Substitutions in a minibinder against a bacterial macro domain-containing protein

The starting design is a 65-residue minibinder that lays its N-terminal strand along a strand of the target, a bacterial macro domain-containing protein. Binder Tyr3 and Phe5 make backbone hydrogen bonds with target Val64 and Leu62, and the flanking loops reach target Pro66 on one side and His95 and Asn100 on the other. The binder's second helix rests against target Tyr103. Binder Arg6, Arg28 and Lys45 form salt bridges with target Glu61, Glu47 and Asp67, respectively.

Target sequence: MSVTIVRGDVFLTRAQAVAVGLNAAGRMEVSPLFTALRDRYPVFVSEFHRRGRVGALTPGELWVWPDSQPWLVGMVVRETPQGATRLRYVEAVLHALLHNGDYTGIHSLAIAPLADEVEWPAVRDLIARYLASATLPVVVYDEYSPGTTADESLLDA

Starting design: FVYSFRAFDSPEEGAAHIEEQLRDHDERRAERRAAGRSGPEAEAKAERDRAVYQRIIEKFRRDFQ

Here is the predicted structure of the unmutated complex.
């Protein structure tokens, strides 16, 4: 199985890359996860703002930011900071991740919750279905729990 | 430094997408130089980043030859 579900602080992952949900407007979101993203990776967030301002954030795209450890992967899954996470955008991002495989440079991935509590179960189930047969090791964080390490033994293989 | 992907219909589309990003990178690099915001470390990083774009483009091109 290439996908496991855990709880904890996604930014403490041992995975090579962390995926976070972004909005196409390039604006800050009100959540502990987004606050942690800004505090830990201010240059990434600055670039996110700039690209939103010039219309360069397209829903359904994934972005690879290899300038940090872990790498960051931006998944553009919302149109606005207050907007719903759209299943069609999540599906498009997952397709892009799988179809571009080797070109992405991603060898293991931790995925932060991409939606609020209402939308997240459907999104999580979609992620699990799309990535179940992939060879990419993926750790899906069912919640964001600051400071807590998760059991990521899948990554030890 | 950042590169992006979507589900491309062909390797040619993928190559063109990354080529556009490389063009934007080179333009921003030229803007940094003109603004005096360039130095040996920044130029070395810009060259490493440029090489990453080129490697991705080459992988796409191999796949449609």

All structures and changes in binding here are computed, not measured. Every substitution is in the binder, and each variant is compared with its parent, the best design up to that point.

Predicted affinity following valine 2 to tryptophan, in the N-terminal loop, turns out higher. Valine packs on target Trp63 and Trp65. The larger indole keeps Trp65, reaches the target helix at Glu47 and Arg51, and hydrogen-bonds to Glu47. The wider coverage seems to outweigh the loss of binder Arg28's salt bridge to that glutamate. This variant becomes the parent.

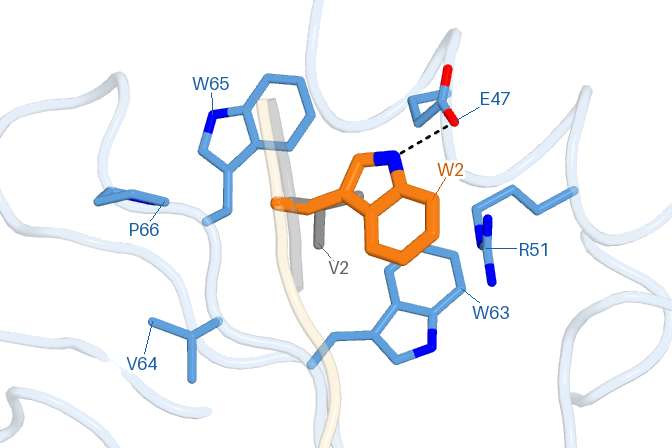
Valine 2 to tryptophan near target Glu47, Arg51, Trp63 and Trp65, with the old side chain gray, the new one orange and target residues blue. Only one of the repeated predictions is pictured each time, with dashes for its possible hydrogen bonds; the discussion ignores those that don't recur across predictions.

Lysine 59 to glutamine, in the second helix, leaves modelled binding about unchanged. Glutamine still packs on target Tyr103 but gives up the hydrogen bonds this position made to Tyr103 and the Asp102 backbone, which suggests they contribute little. The parent stays.

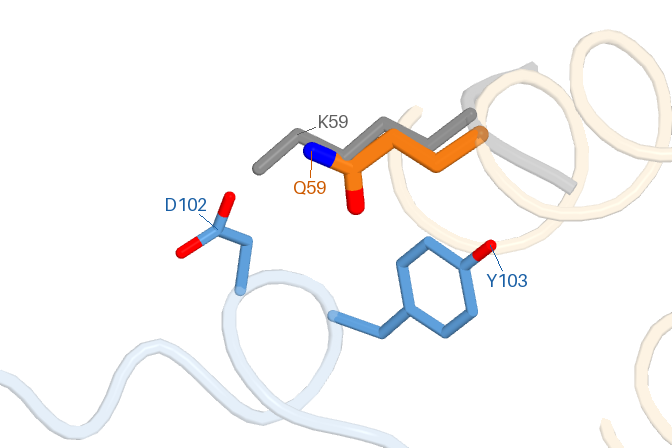
Lysine 59 to glutamine beside target Asp102 and Tyr103.

With alanine 7 to valine and arginine 37 to leucine in place, both in loops, predicted binding stays roughly level. Valine extends alanine's contact with target His95 to Ala96 and His99, while position 37 has no steady contact either way. Binder Phe8 gains a backbone hydrogen bond to His99 and Lys59 loses one to Tyr103. Neither substitution is kept for now.

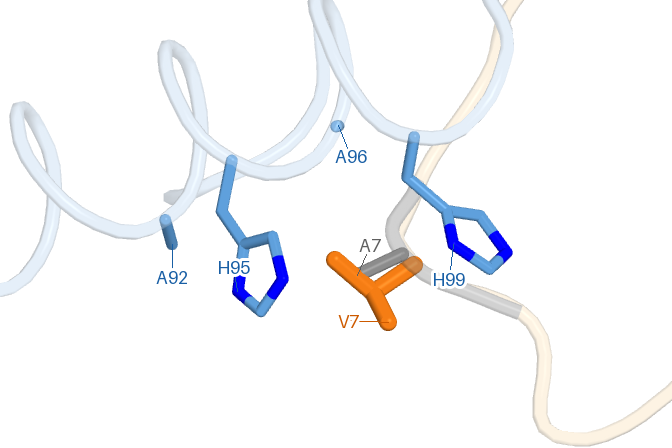
Alanine 7 to valine near target His95, Ala96 and His99.

Combining phenylalanine 8 to tryptophan, isoleucine 56 to threonine and aspartate 63 to glutamate is expected to impair binding severely. In the parent, loop residue Phe8 packs on target Asn100, while in the second helix Ile56 grazes target Tyr103 and Asp63 hydrogen-bonds to it. The variant cannot be placed reliably on the target, so the cause is unresolved, and it is dropped.

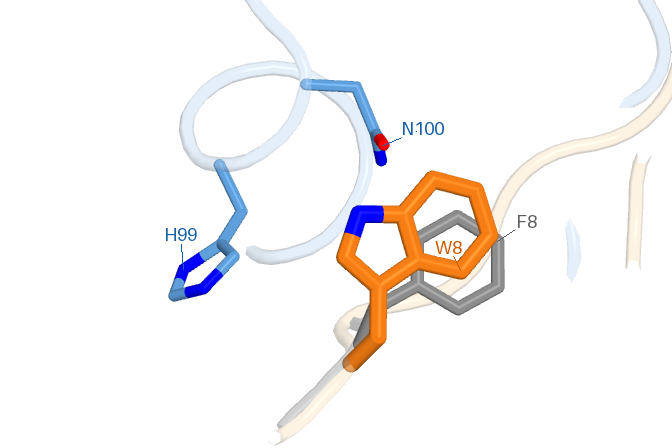
Phenylalanine 8 to tryptophan beside target His99 and Asn100.

Computed affinity following phenylalanine 1 to methionine, alanine 7 to valine and lysine 59 to glutamine comes out higher. At the N-terminus, methionine retains the packing on target Pro66 and the backbone hydrogen bond to Asp67. Val7 again spreads over target His95, Ala96 and His99, Gln59 rests on Tyr103, and binder Asp63 now packs there too. Methionine is the only untried element, but no variant isolates it, so the gain belongs to the set. All three carry forward.

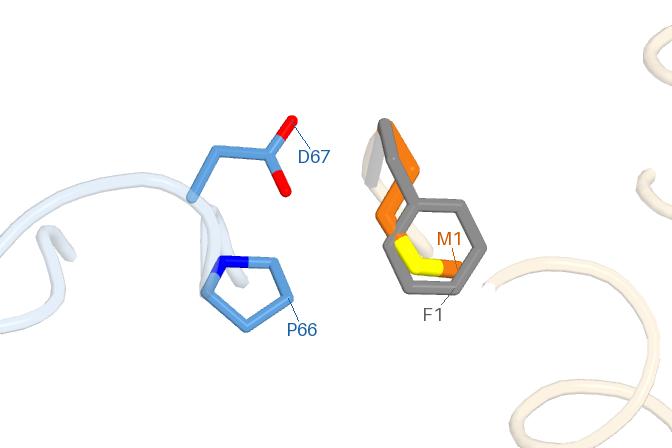
Phenylalanine 1 to methionine beside target Pro66 and Asp67.

Together, methionine 1 to tyrosine, tryptophan 2 to lysine and phenylalanine 60 to serine greatly weaken predicted binding. No dependable pose emerges. Lysine would bring a positive charge near target Arg51 where the indole packed, and serine removes the ring that the second helix sets against target Tyr103. Either could be costly, and the parent is retained.

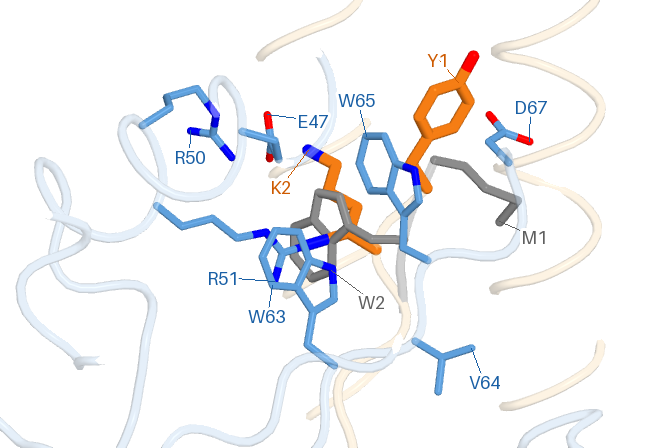
Tryptophan 2 to lysine and methionine 1 to tyrosine near target Arg51, Trp65 and Asp67.

With tyrosine 3 to histidine, phenylalanine 5 to tyrosine and phenylalanine 60 to leucine in place, modelled binding falls steeply. The strand's backbone pairing survives, but His3 loses tyrosine's packing on target Pro66 and its hydrogen bond to the Thr104 backbone. Tyr5 adds a hydrogen bond to the target Tyr103 backbone, though its hydroxyl may suit the largely nonpolar site by Leu62 and Val64 poorly. Leu60 still touches Tyr103. Binder Met1, Trp2 and Asp63 each shed some packing, suggesting a generally looser fit. The set is discarded.

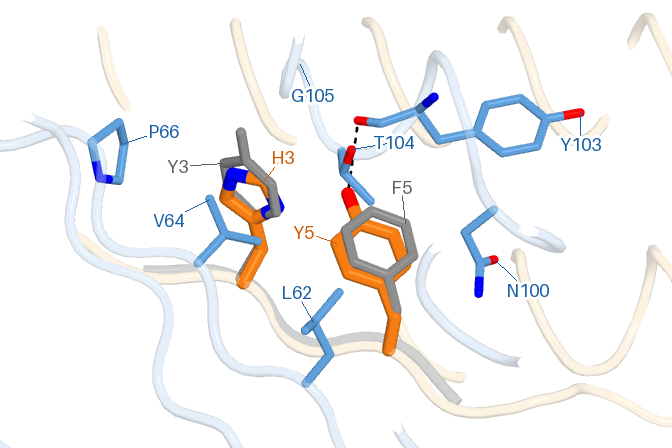
Phenylalanine 5 to tyrosine and tyrosine 3 to histidine among target Leu62, Val64, Pro66, Tyr103 and Thr104.

Phenylalanine 60 to lysine, on its own, is predicted to impair binding heavily. Lysine still packs on target Tyr103 and even adds a hydrogen bond to Asn100. A flexible, charged chain is presumably a poor replacement for a flat ring here, and the new bond does not compensate. Phe60 stays.

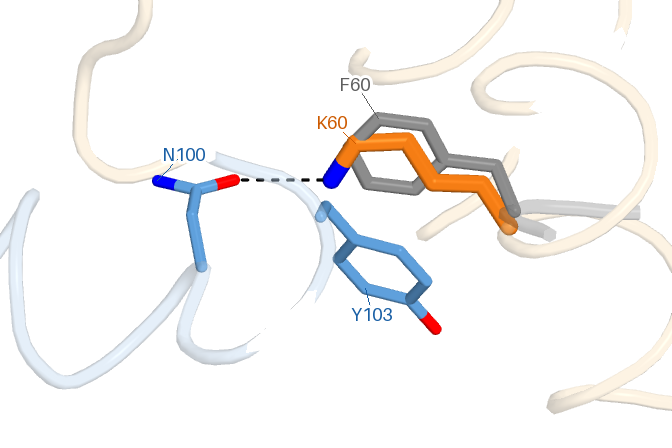
Phenylalanine 60 to lysine beside target Asn100 and Tyr103.

Predicted affinity following tryptophan 2 to methionine, tyrosine 3 to methionine, phenylalanine 5 to glutamine and lysine 45 to tyrosine turns out far lower. The binder's placement becomes uncertain. Three aromatic side chains leave the pairing strand and its adjoining loop, and the second helix gives up the charge that paired with target Asp67. Their separate costs are unknown, and none is kept.

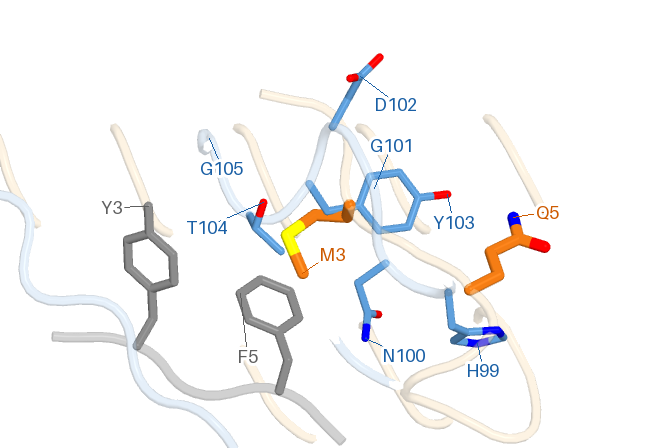
Phenylalanine 5 to glutamine and tyrosine 3 to methionine, overlaid on the parent's pose, near target Asn100, Tyr103 and Thr104.

Methionine 1 to arginine, phenylalanine 5 to tyrosine, phenylalanine 60 to aspartate and aspartate 63 to asparagine jointly weaken computed binding by a wide margin. The model settles on no trustworthy pose. In the parent, Met1 covers target Pro66 and the other three all touch target Tyr103, so added polarity at positions 5 and 60 plausibly disrupts that cluster. The parent stands.

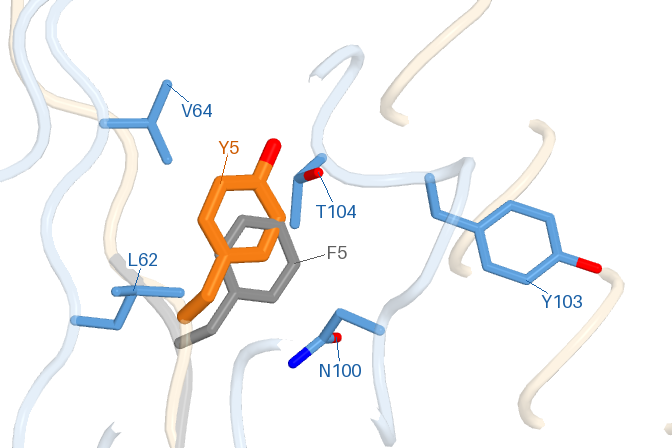
Phenylalanine 5 to tyrosine among target Leu62, Val64, Asn100, Tyr103 and Thr104.

With arginine 28 to lysine, lysine 45 to alanine and isoleucine 56 to phenylalanine in place, expected binding drops sharply. Position 28, in the first helix, stays positive where the parent lies near target Arg50. Alanine cannot form the salt bridge to target Asp67, and phenylalanine adds bulk where isoleucine only brushed Tyr103. Without a reliable pose these remain possibilities, and the variant is set aside.

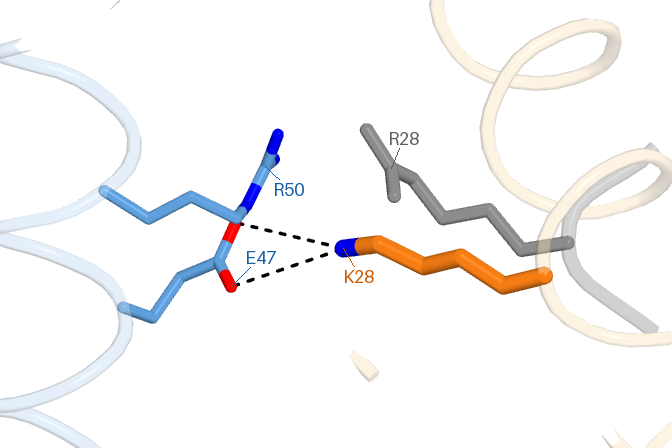
Arginine 28 to lysine near target Glu47 and Arg50.

Phenylalanine 8 to asparagine impairs binding in the prediction. Asparagine still hydrogen-bonds to target His99 but loses the ring's packing on Asn100, while binder Arg28 gains contact with target Arg50. The lost packing is the likely cost, and Phe8 is retained.

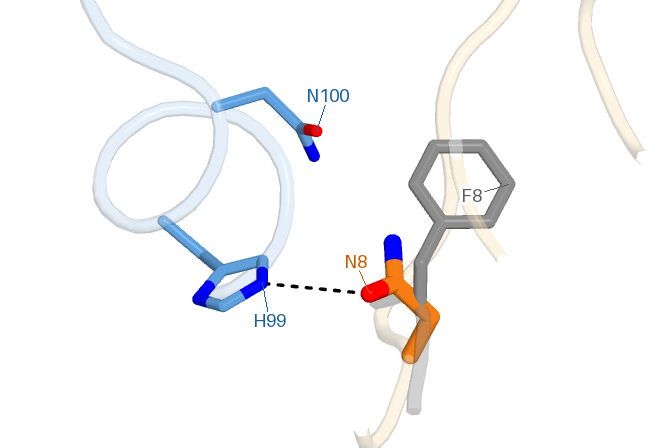
Phenylalanine 8 to asparagine beside target His99 and Asn100.

Modelled affinity following methionine 1 to phenylalanine, tryptophan 2 to valine, glutamine 59 to methionine and phenylalanine 60 to tyrosine turns out lower. Position 1 keeps its contacts, Met59 adds packing on target Asp102, and Tyr60 adds a hydrogen bond to Asn100. Val2, however, touches only target Trp63, giving up Glu47, Arg51 and Trp65. That retreat fits the earlier comparison of valine and tryptophan, though it is not isolated here. The parent is unchanged.

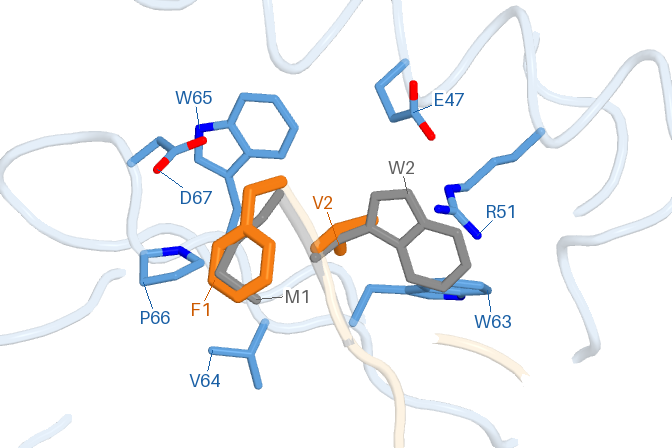
Tryptophan 2 to valine and methionine 1 to phenylalanine near target Glu47, Arg51, Trp63, Trp65 and Pro66.

Phenylalanine 60 to tyrosine with aspartate 63 to serine strengthens predicted binding. Tyrosine hydrogen-bonds to target Asn100, as lysine did, but keeps a ring against Tyr103. Serine preserves the hydrogen bond to Tyr103 with less packing and no charge, and binder Gln59 gains a backbone hydrogen bond to the same residue. Adding a polar bond while keeping the ring may be what helps, but the two substitutions share the credit. Both enter the parent.

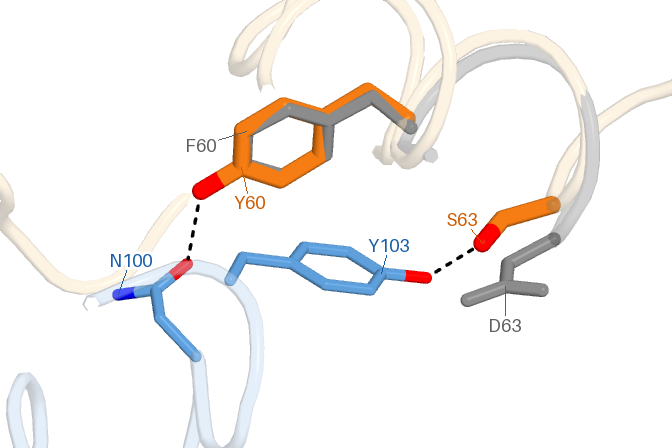
Phenylalanine 60 to tyrosine and aspartate 63 to serine beside target Asn100 and Tyr103.

With serine 4 to phenylalanine, phenylalanine 5 to histidine and tyrosine 60 to serine in place, computed binding falls a long way. No convincing pose is found. The strand gains bulk where Ser4 met target Trp63, Phe5's site receives a more polar ring, and position 60 loses the side chain that spanned target Asn100 and Tyr103. Any of these could matter, and all are dropped.

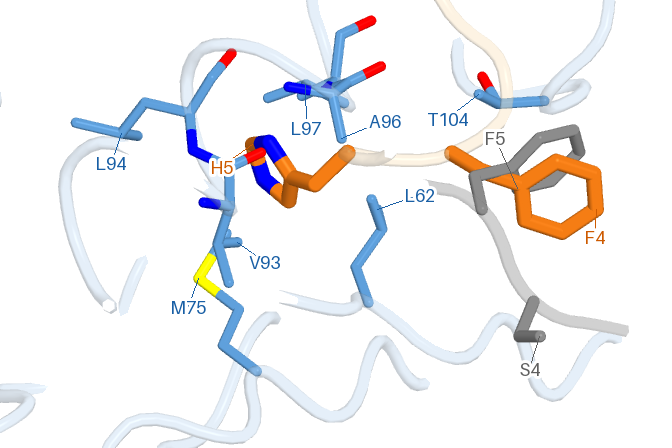
Phenylalanine 5 to histidine and serine 4 to phenylalanine, overlaid on the parent's pose, with target Leu62, Leu97 and Thr104.

Lysine 45 to arginine, isoleucine 56 to glutamate and tyrosine 60 to histidine, all in the second helix, are expected to impair binding greatly. The pose is again uncertain. Arginine could in principle still pair with target Asp67, but glutamate puts a charge at the edge of target Tyr103, and histidine has less reach and nonpolar surface than tyrosine. The parent is kept.

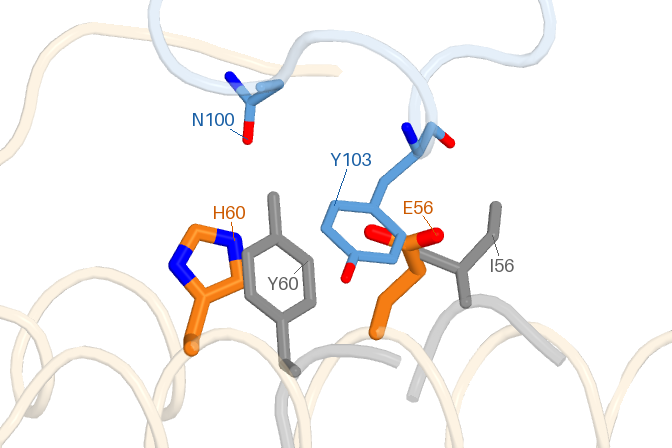
Tyrosine 60 to histidine and isoleucine 56 to glutamate near target Asn100 and Tyr103.

Predicted affinity following tryptophan 2 to leucine, aspartate 24 to glutamate, arginine 37 to leucine and glutamate 47 to aspartate turns out higher. Leucine keeps target Arg51, Trp63 and Trp65 and trades target Glu47 for Phe44, a nonpolar partner suited to its branched chain. Binder Tyr3 loses its packing on target Thr104. Binder positions 24 and 47, in the helices, and 37, in a loop, make no steady target contact before or after. Leu2 is the most direct explanation, although indirect effects of the others cannot be excluded. All four are kept.

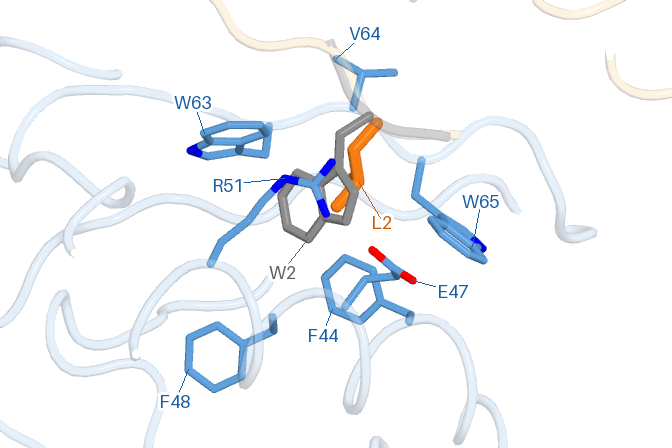
Tryptophan 2 to leucine among target Phe44, Glu47, Arg51, Trp63 and Trp65.

This variant is the best overall, with a confidently modelled interface and predicted binding far stronger than the starting design's. It carries Met1, Leu2, Val7, Glu24, Leu37, Asp47, Gln59, Tyr60 and Ser63.

Final design: MLYSFRVFDSPEEGAAHIEEQLREHDERRAERRAAGLSGPEAEAKADRDRAVYQRIIEQYRRSFQ

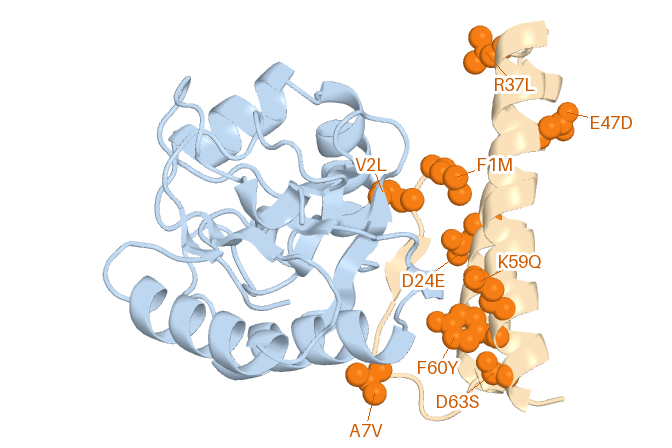
The whole final complex, with the target pale blue, the binder pale orange and side chains that differ from the start as orange spheres.

The predictions favor a binder that pairs its strand with target Leu62 and Val64, with Tyr3 reaching Pro66 and Thr104 and Phe5 lying between the target's strand and helix. These two were replaced only in combinations, all of which fared much worse. Position 2 does best with a hydrophobic side chain larger than valine, such as leucine or tryptophan, covering target Arg51, Trp63 and Trp65. Position 8 prefers phenylalanine to asparagine against target Asn100. Position 60 favors phenylalanine or tyrosine against target Tyr103, with tyrosine and Ser63 the best pairing tried. Met1, Val7 and Gln59 help as a set, and every parent keeps Lys45 for its salt bridge to target Asp67. The predictions argue against charged or small side chains at position 60, polar replacements for Phe5, and giving up ring packing for a hydrogen bond.